# Reading a nanobody interface with an Mrr domain protein, mutation by mutation

The starting design was a 125-residue nanobody (VHH) modelled against a type IV restriction endonuclease Mrr domain-containing protein, possibly just one domain of it. All structures and outcomes here were computed, and none was tested by experiment.

Target sequence: MPDTIRPEVLTAQLRRVRFPVSTEQKLQDALEQYLQDHAIPYEREFHLGPGDRIDFLVDGDIGVEVKTRYPRRSTFRQLKRYCEARDLRSLILVTGTTMGLPESINDKPLFIVSVGRGAL

Starting nanobody: QVQLVESGGGLVQTGGSLRLSCAASGRTISDYAMGWFRQAPGKEREFVSSIGDRGDYTFYANSVKGRFTISRDNAKNTVYLQMNSLKAEDTAVYYCAAGDPDVLFYSGEEDMDYWGQGTQVTVSS

Residues are numbered sequentially along each chain, with no antibody numbering scheme. In the nanobody's CDR2, Y57 lay against target F76, P102 and I105, F59 covered target G100, L101 and P102, and D56 shared a backbone hydrogen bond with target N106.

In CDR3, D100 and D102 formed salt bridges with target R73 and K80, respectively, and the backbone of P101 hydrogen-bonded to K80. Nanobody V103 touched target R73, L104 met target F76 and P102, and Y106 reached target R72. Every mutation below was made in the nanobody.

## Round 1: D102P/Y106F

D102P/Y106F was predicted to destabilize the complex severely, and no reliable pose emerged. In CDR3, D102 had rested on target R77 and paired with K80, while Y106 had hydrogen-bonded to target R72. Proline removes the charge and constrains the backbone, and phenylalanine lacks the hydroxyl. The effects of the two could not be separated.

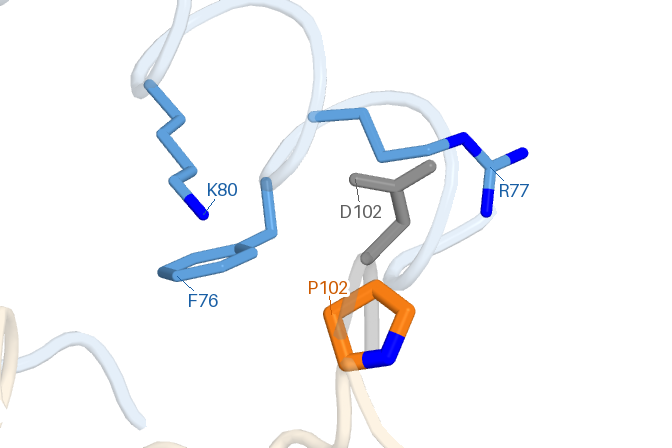
D102P near target F76, R77 and K80, with the old side chain gray, the new one orange and target residues blue. Only one of the repeated predictions is pictured each time, with dashes for its possible hydrogen bonds; the text follows the consensus of the predictions, so the two can differ.

## Round 2: L104I/Y106L

Pairing L104I with Y106L also brought a large predicted destabilization. L104 had fitted against target F76 and P102, and Y106 against target R72, but the variant could not be placed with confidence. Isoleucine branches closer to the backbone than leucine and may have fitted this hydrophobic patch poorly, though neither mutation was isolated.

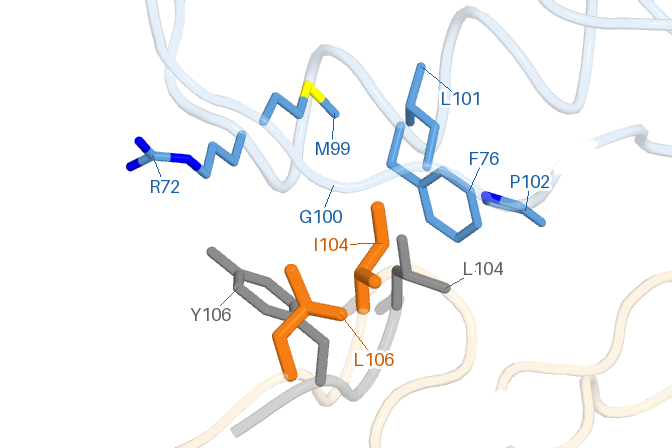
L104I/Y106L beside target R72, F76, L101 and P102.

## Round 3: Y57F

Y57F was predicted to destabilize the complex sharply, leaving its arrangement uncertain. This CDR2 tyrosine had lain against target F76, P102 and I105. Phenylalanine keeps the ring and loses only the hydroxyl, so those packing contacts did not explain the result.

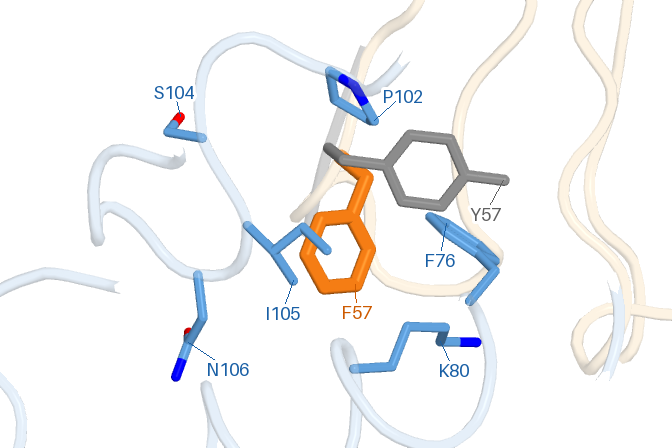
Y57F, laid onto the earlier design's pose, near target F76, P102 and I105.

## Round 4: D53S

For D53S, the prediction was a much less stable complex, with no dependable pose. D53 in CDR2 had only grazed target K80. Charges attract beyond direct contact, so an acid near this lysine may have offered something that neutral serine could not.

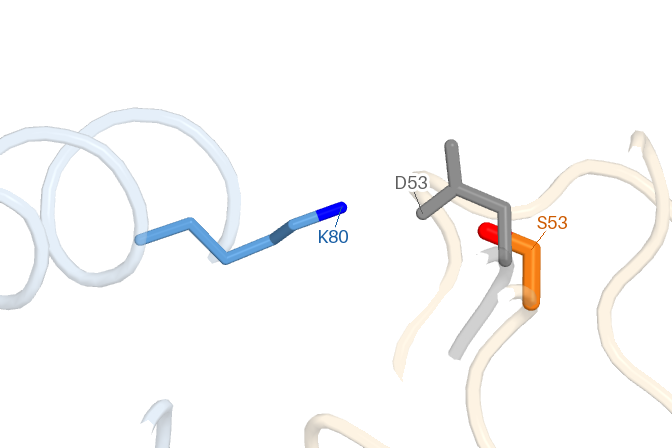
D53S next to target K80.

## Round 5: G52S/S107A

Together, G52S and S107A were predicted to destabilize the complex greatly, and the model found no convincing placement. Neither G52 in CDR2 nor S107 in CDR3 had touched the target consistently, so contacts offered no explanation. A change in loop shape was one possibility, since glycine allows backbone angles that other residues resist.

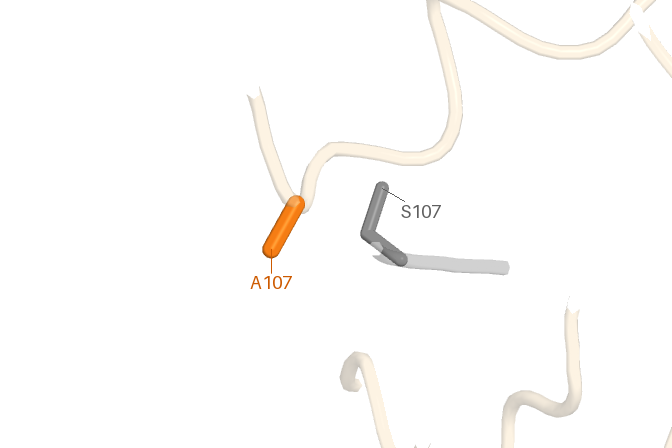
S107A, with no target residue close enough to be drawn.

## Round 6: D56P/Y57R

A large predicted destabilization followed D56P/Y57R, with no trustworthy pose. The backbone of D56 had bonded to that of target N106, and proline, lacking an amide hydrogen, could disrupt such a pairing. Arginine meanwhile put a flexible, charged chain where Y57 had met target F76, P102 and I105. Either could have been responsible.

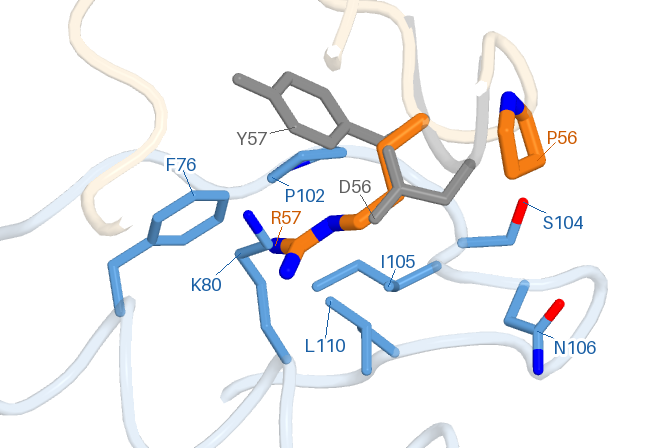
D56P/Y57R, laid onto the earlier design's pose, near target F76, P102, I105 and N106.

## Round 7: D56F

D56F left the complex far less stable in the prediction, and its geometry unresolved. The hydrogen bond from D56 to target N106 had used only backbone atoms, which phenylalanine also has. The aspartate side chain may therefore have mattered indirectly, perhaps by holding CDR2 in shape.

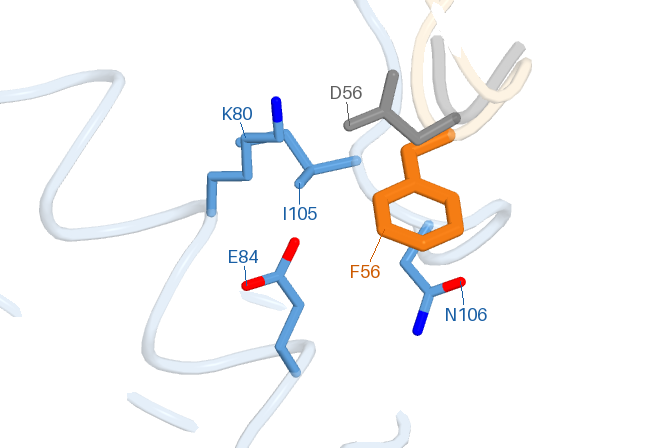
D56F beside target K80, E84, I105 and N106.

## Round 8: P101F

P101F was predicted to destabilize the complex heavily, and the nanobody had no well-defined position. The backbone of P101 had hydrogen-bonded to target K80. Trading rigid proline for bulky phenylalanine may have disturbed that bond and the alignment of the neighbouring CDR3 acids, D100 and D102.

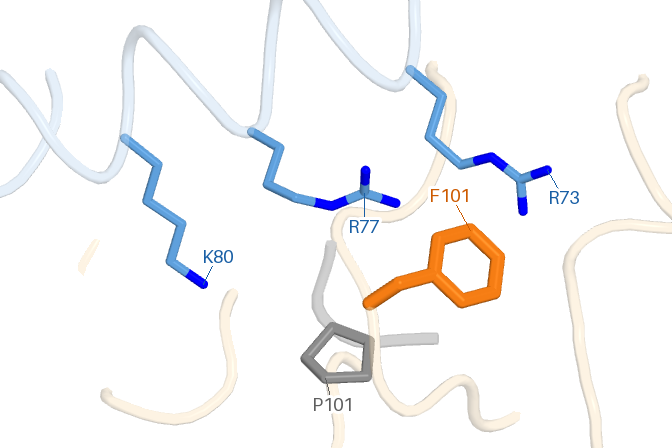
P101F facing target R73, R77 and K80.

## Round 9: Y106A

Y106A was predicted to stabilize the complex and became the best design so far. Y106 had both packed against and hydrogen-bonded to target R72, whereas alanine made no lasting contact. Those interactions were evidently dispensable, and removing the large ring may have let CDR3 settle better. In this design, nanobody D102 also formed a salt bridge with target R77, D56 touched target I105, and L104 reached target L101.

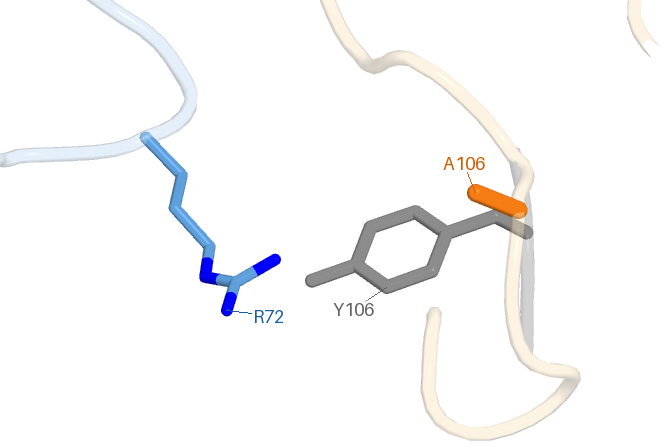
Y106A near target R72.

## Round 10: D56Q/D102W

Added to the Y106A design, D56Q/D102W was predicted to destabilize the complex strongly, with no credible pose. D56 had contacted target I105 and N106, while D102 had paired with target R77 and K80. Bulky, neutral tryptophan cannot form those salt bridges, but glutamine also altered CDR2, so the cause remained ambiguous.

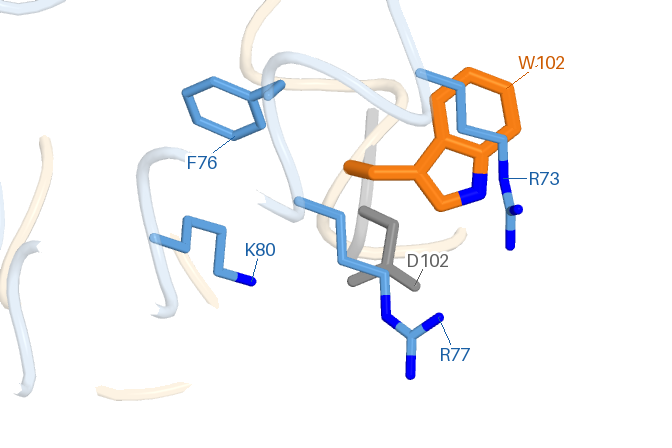
D102W, laid onto the earlier design's pose, near target R73, F76, R77 and K80.

## Round 11: D100Y/D102E

With D100Y/D102E, predicted stability fell steeply and the binding mode became uncertain. Tyrosine removed the charge that had paired D100 with target R73. Glutamate kept the charge that D102 had presented to target R77 and K80, but on a longer side chain. Lost charge, altered reach or both may have spoiled the match.

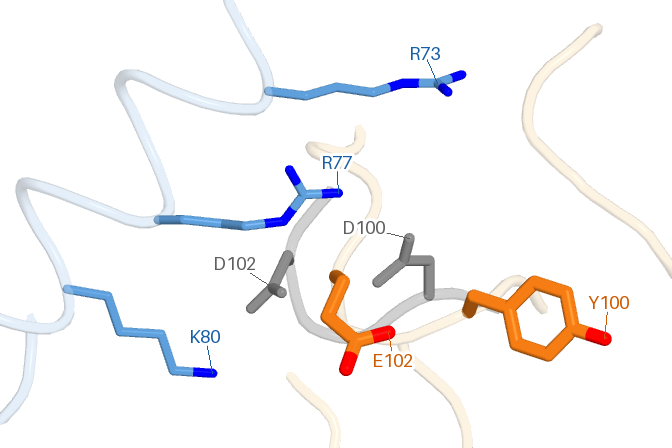
D100Y/D102E opposite target R73, R77 and K80.

## Round 12: F59Y/L104V

The combination F59Y/L104V was predicted to destabilize the complex profoundly, giving no reliable placement. F59 had covered target G100, L101 and P102, and L104 had met target F76, L101 and P102. Tyrosine adds a polar group, while valine is shorter than leucine and, like isoleucine, branches near the backbone. This round alone could not tell their effects apart.

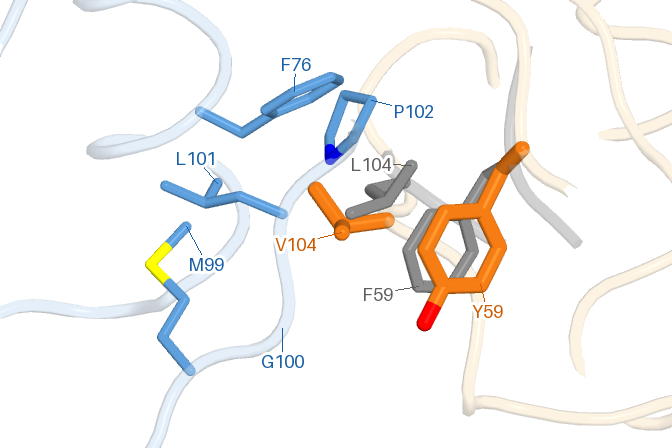
F59Y/L104V against target F76, G100, L101 and P102.

## Round 13: Y57R

On its own, Y57R produced a major predicted destabilization relative to the Y106A design, again without a settled pose. Arginine was probably a poor substitute for a ring lying on the hydrophobic target residues F76, P102 and I105. Given the Y57F result, the position seemed to need tyrosine's hydroxyl as well as its ring.

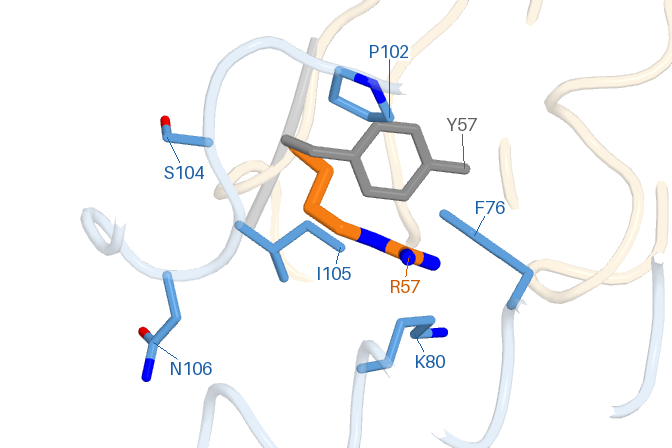
Y57R, laid onto the earlier design's pose, beside target F76, P102 and I105.

## Round 14: F59Y

F59Y alone left predicted stability essentially unchanged and was not kept. Tyrosine still lay on target L101 and P102 but lost G100. Elsewhere, nanobody R54 no longer sat close to the like-charged target K80. The tolerance of F59Y pointed to L104V as the likelier cause of the loss in round 12.

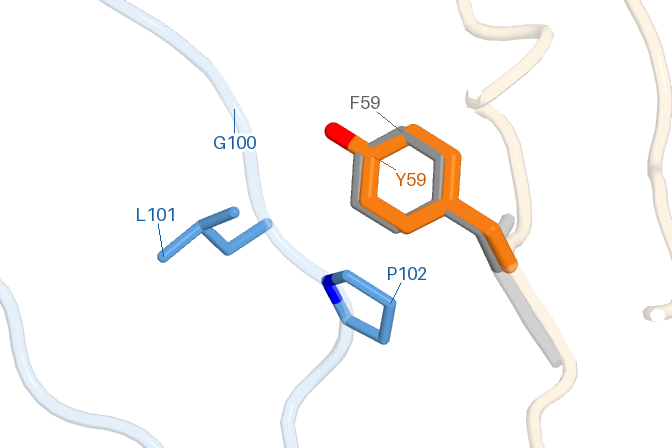
F59Y over target G100, L101 and P102.

## Round 15: R54K/L104F

R54K/L104F was predicted to stabilize the complex, and both mutations joined Y106A in the best design so far. In CDR2, K54 kept the salt bridge that R54 had made with target E84, without the close approach to positively charged K80. In CDR3, F104 retained target F76, L101 and P102 and extended to G100, while nanobody F59 lost its contacts with that target loop.

The larger ring appeared to take over the hydrophobic patch, and lysine may have eased repulsion. Neither mutation was tried alone, so the gain belonged to the pair.

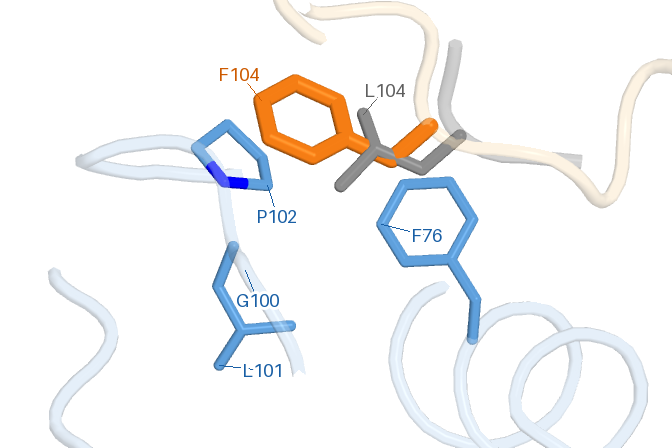
L104F against target F76, G100, L101 and P102.

## Round 16: D56N

D56N was predicted to destabilize the complex substantially compared with the best design so far. Asparagine preserved the backbone hydrogen bond to target N106 but no longer packed against I105. Because the two side chains are similar in size, aspartate's charge may have helped position this part of CDR2.

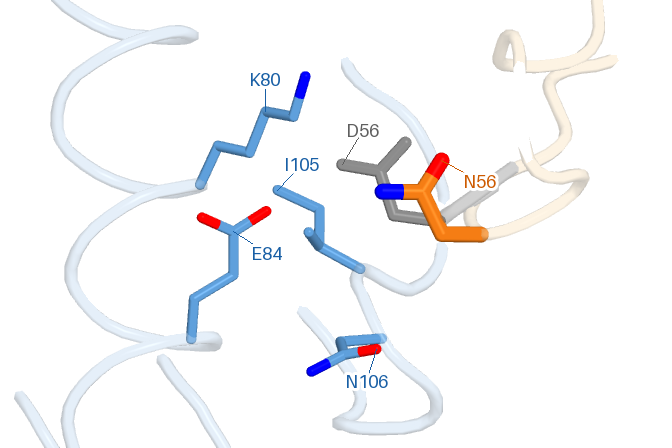
D56N near target K80, E84, I105 and N106.

## What the target wants from a binder

The best design overall carried R54K/L104F/Y106A. Its complex was predicted to be far more stable than the starting one, although confidence in the modelled interface was only moderate.

Final nanobody: QVQLVESGGGLVQTGGSLRLSCAASGRTISDYAMGWFRQAPGKEREFVSSIGDKGDYTFYANSVKGRFTISRDNAKNTVYLQMNSLKAEDTAVYYCAAGDPDVFFASGEEDMDYWGQGTQVTVSS

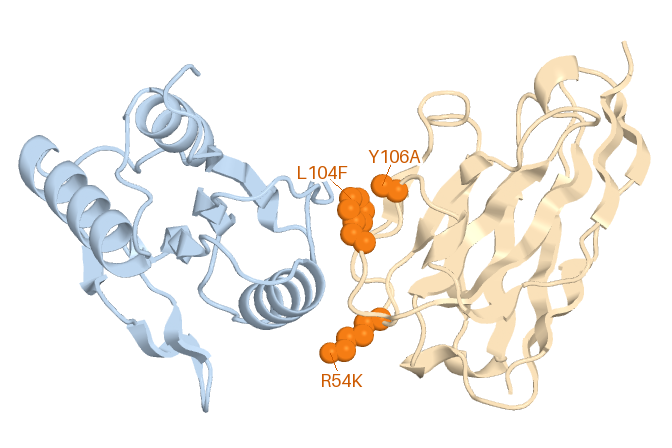
The whole final complex, with the target pale blue, the nanobody pale orange and the side chains that differ from the start as orange spheres.

The predictions favored acids facing the target's positively charged helical surface. In the final design, nanobody D100 paired with target R73, D102 with R77 and K80, and D53 with K80, while P101 supplied a backbone hydrogen bond to K80. Lysines complemented the target's acids, with nanobody K54 meeting E84 and framework K65 meeting E103.

The hydrophobic patch formed by target F76 and the loop from G100 to I105 was best served by aromatic rings: tyrosine at nanobody position 57 and, alongside K54, phenylalanine at 104. Aspartate was preferred at position 56, beside target I105 and N106. Position 59 accepted phenylalanine or tyrosine, and 106 did better with alanine, despite giving up target R72.

The predictions argued against replacing nanobody D53, D56, Y57 or P101, even with look-alikes such as asparagine at 56 or phenylalanine at 57. On the weaker evidence of paired mutations, they also favored keeping D100 and D102 and avoiding valine or isoleucine at position 104.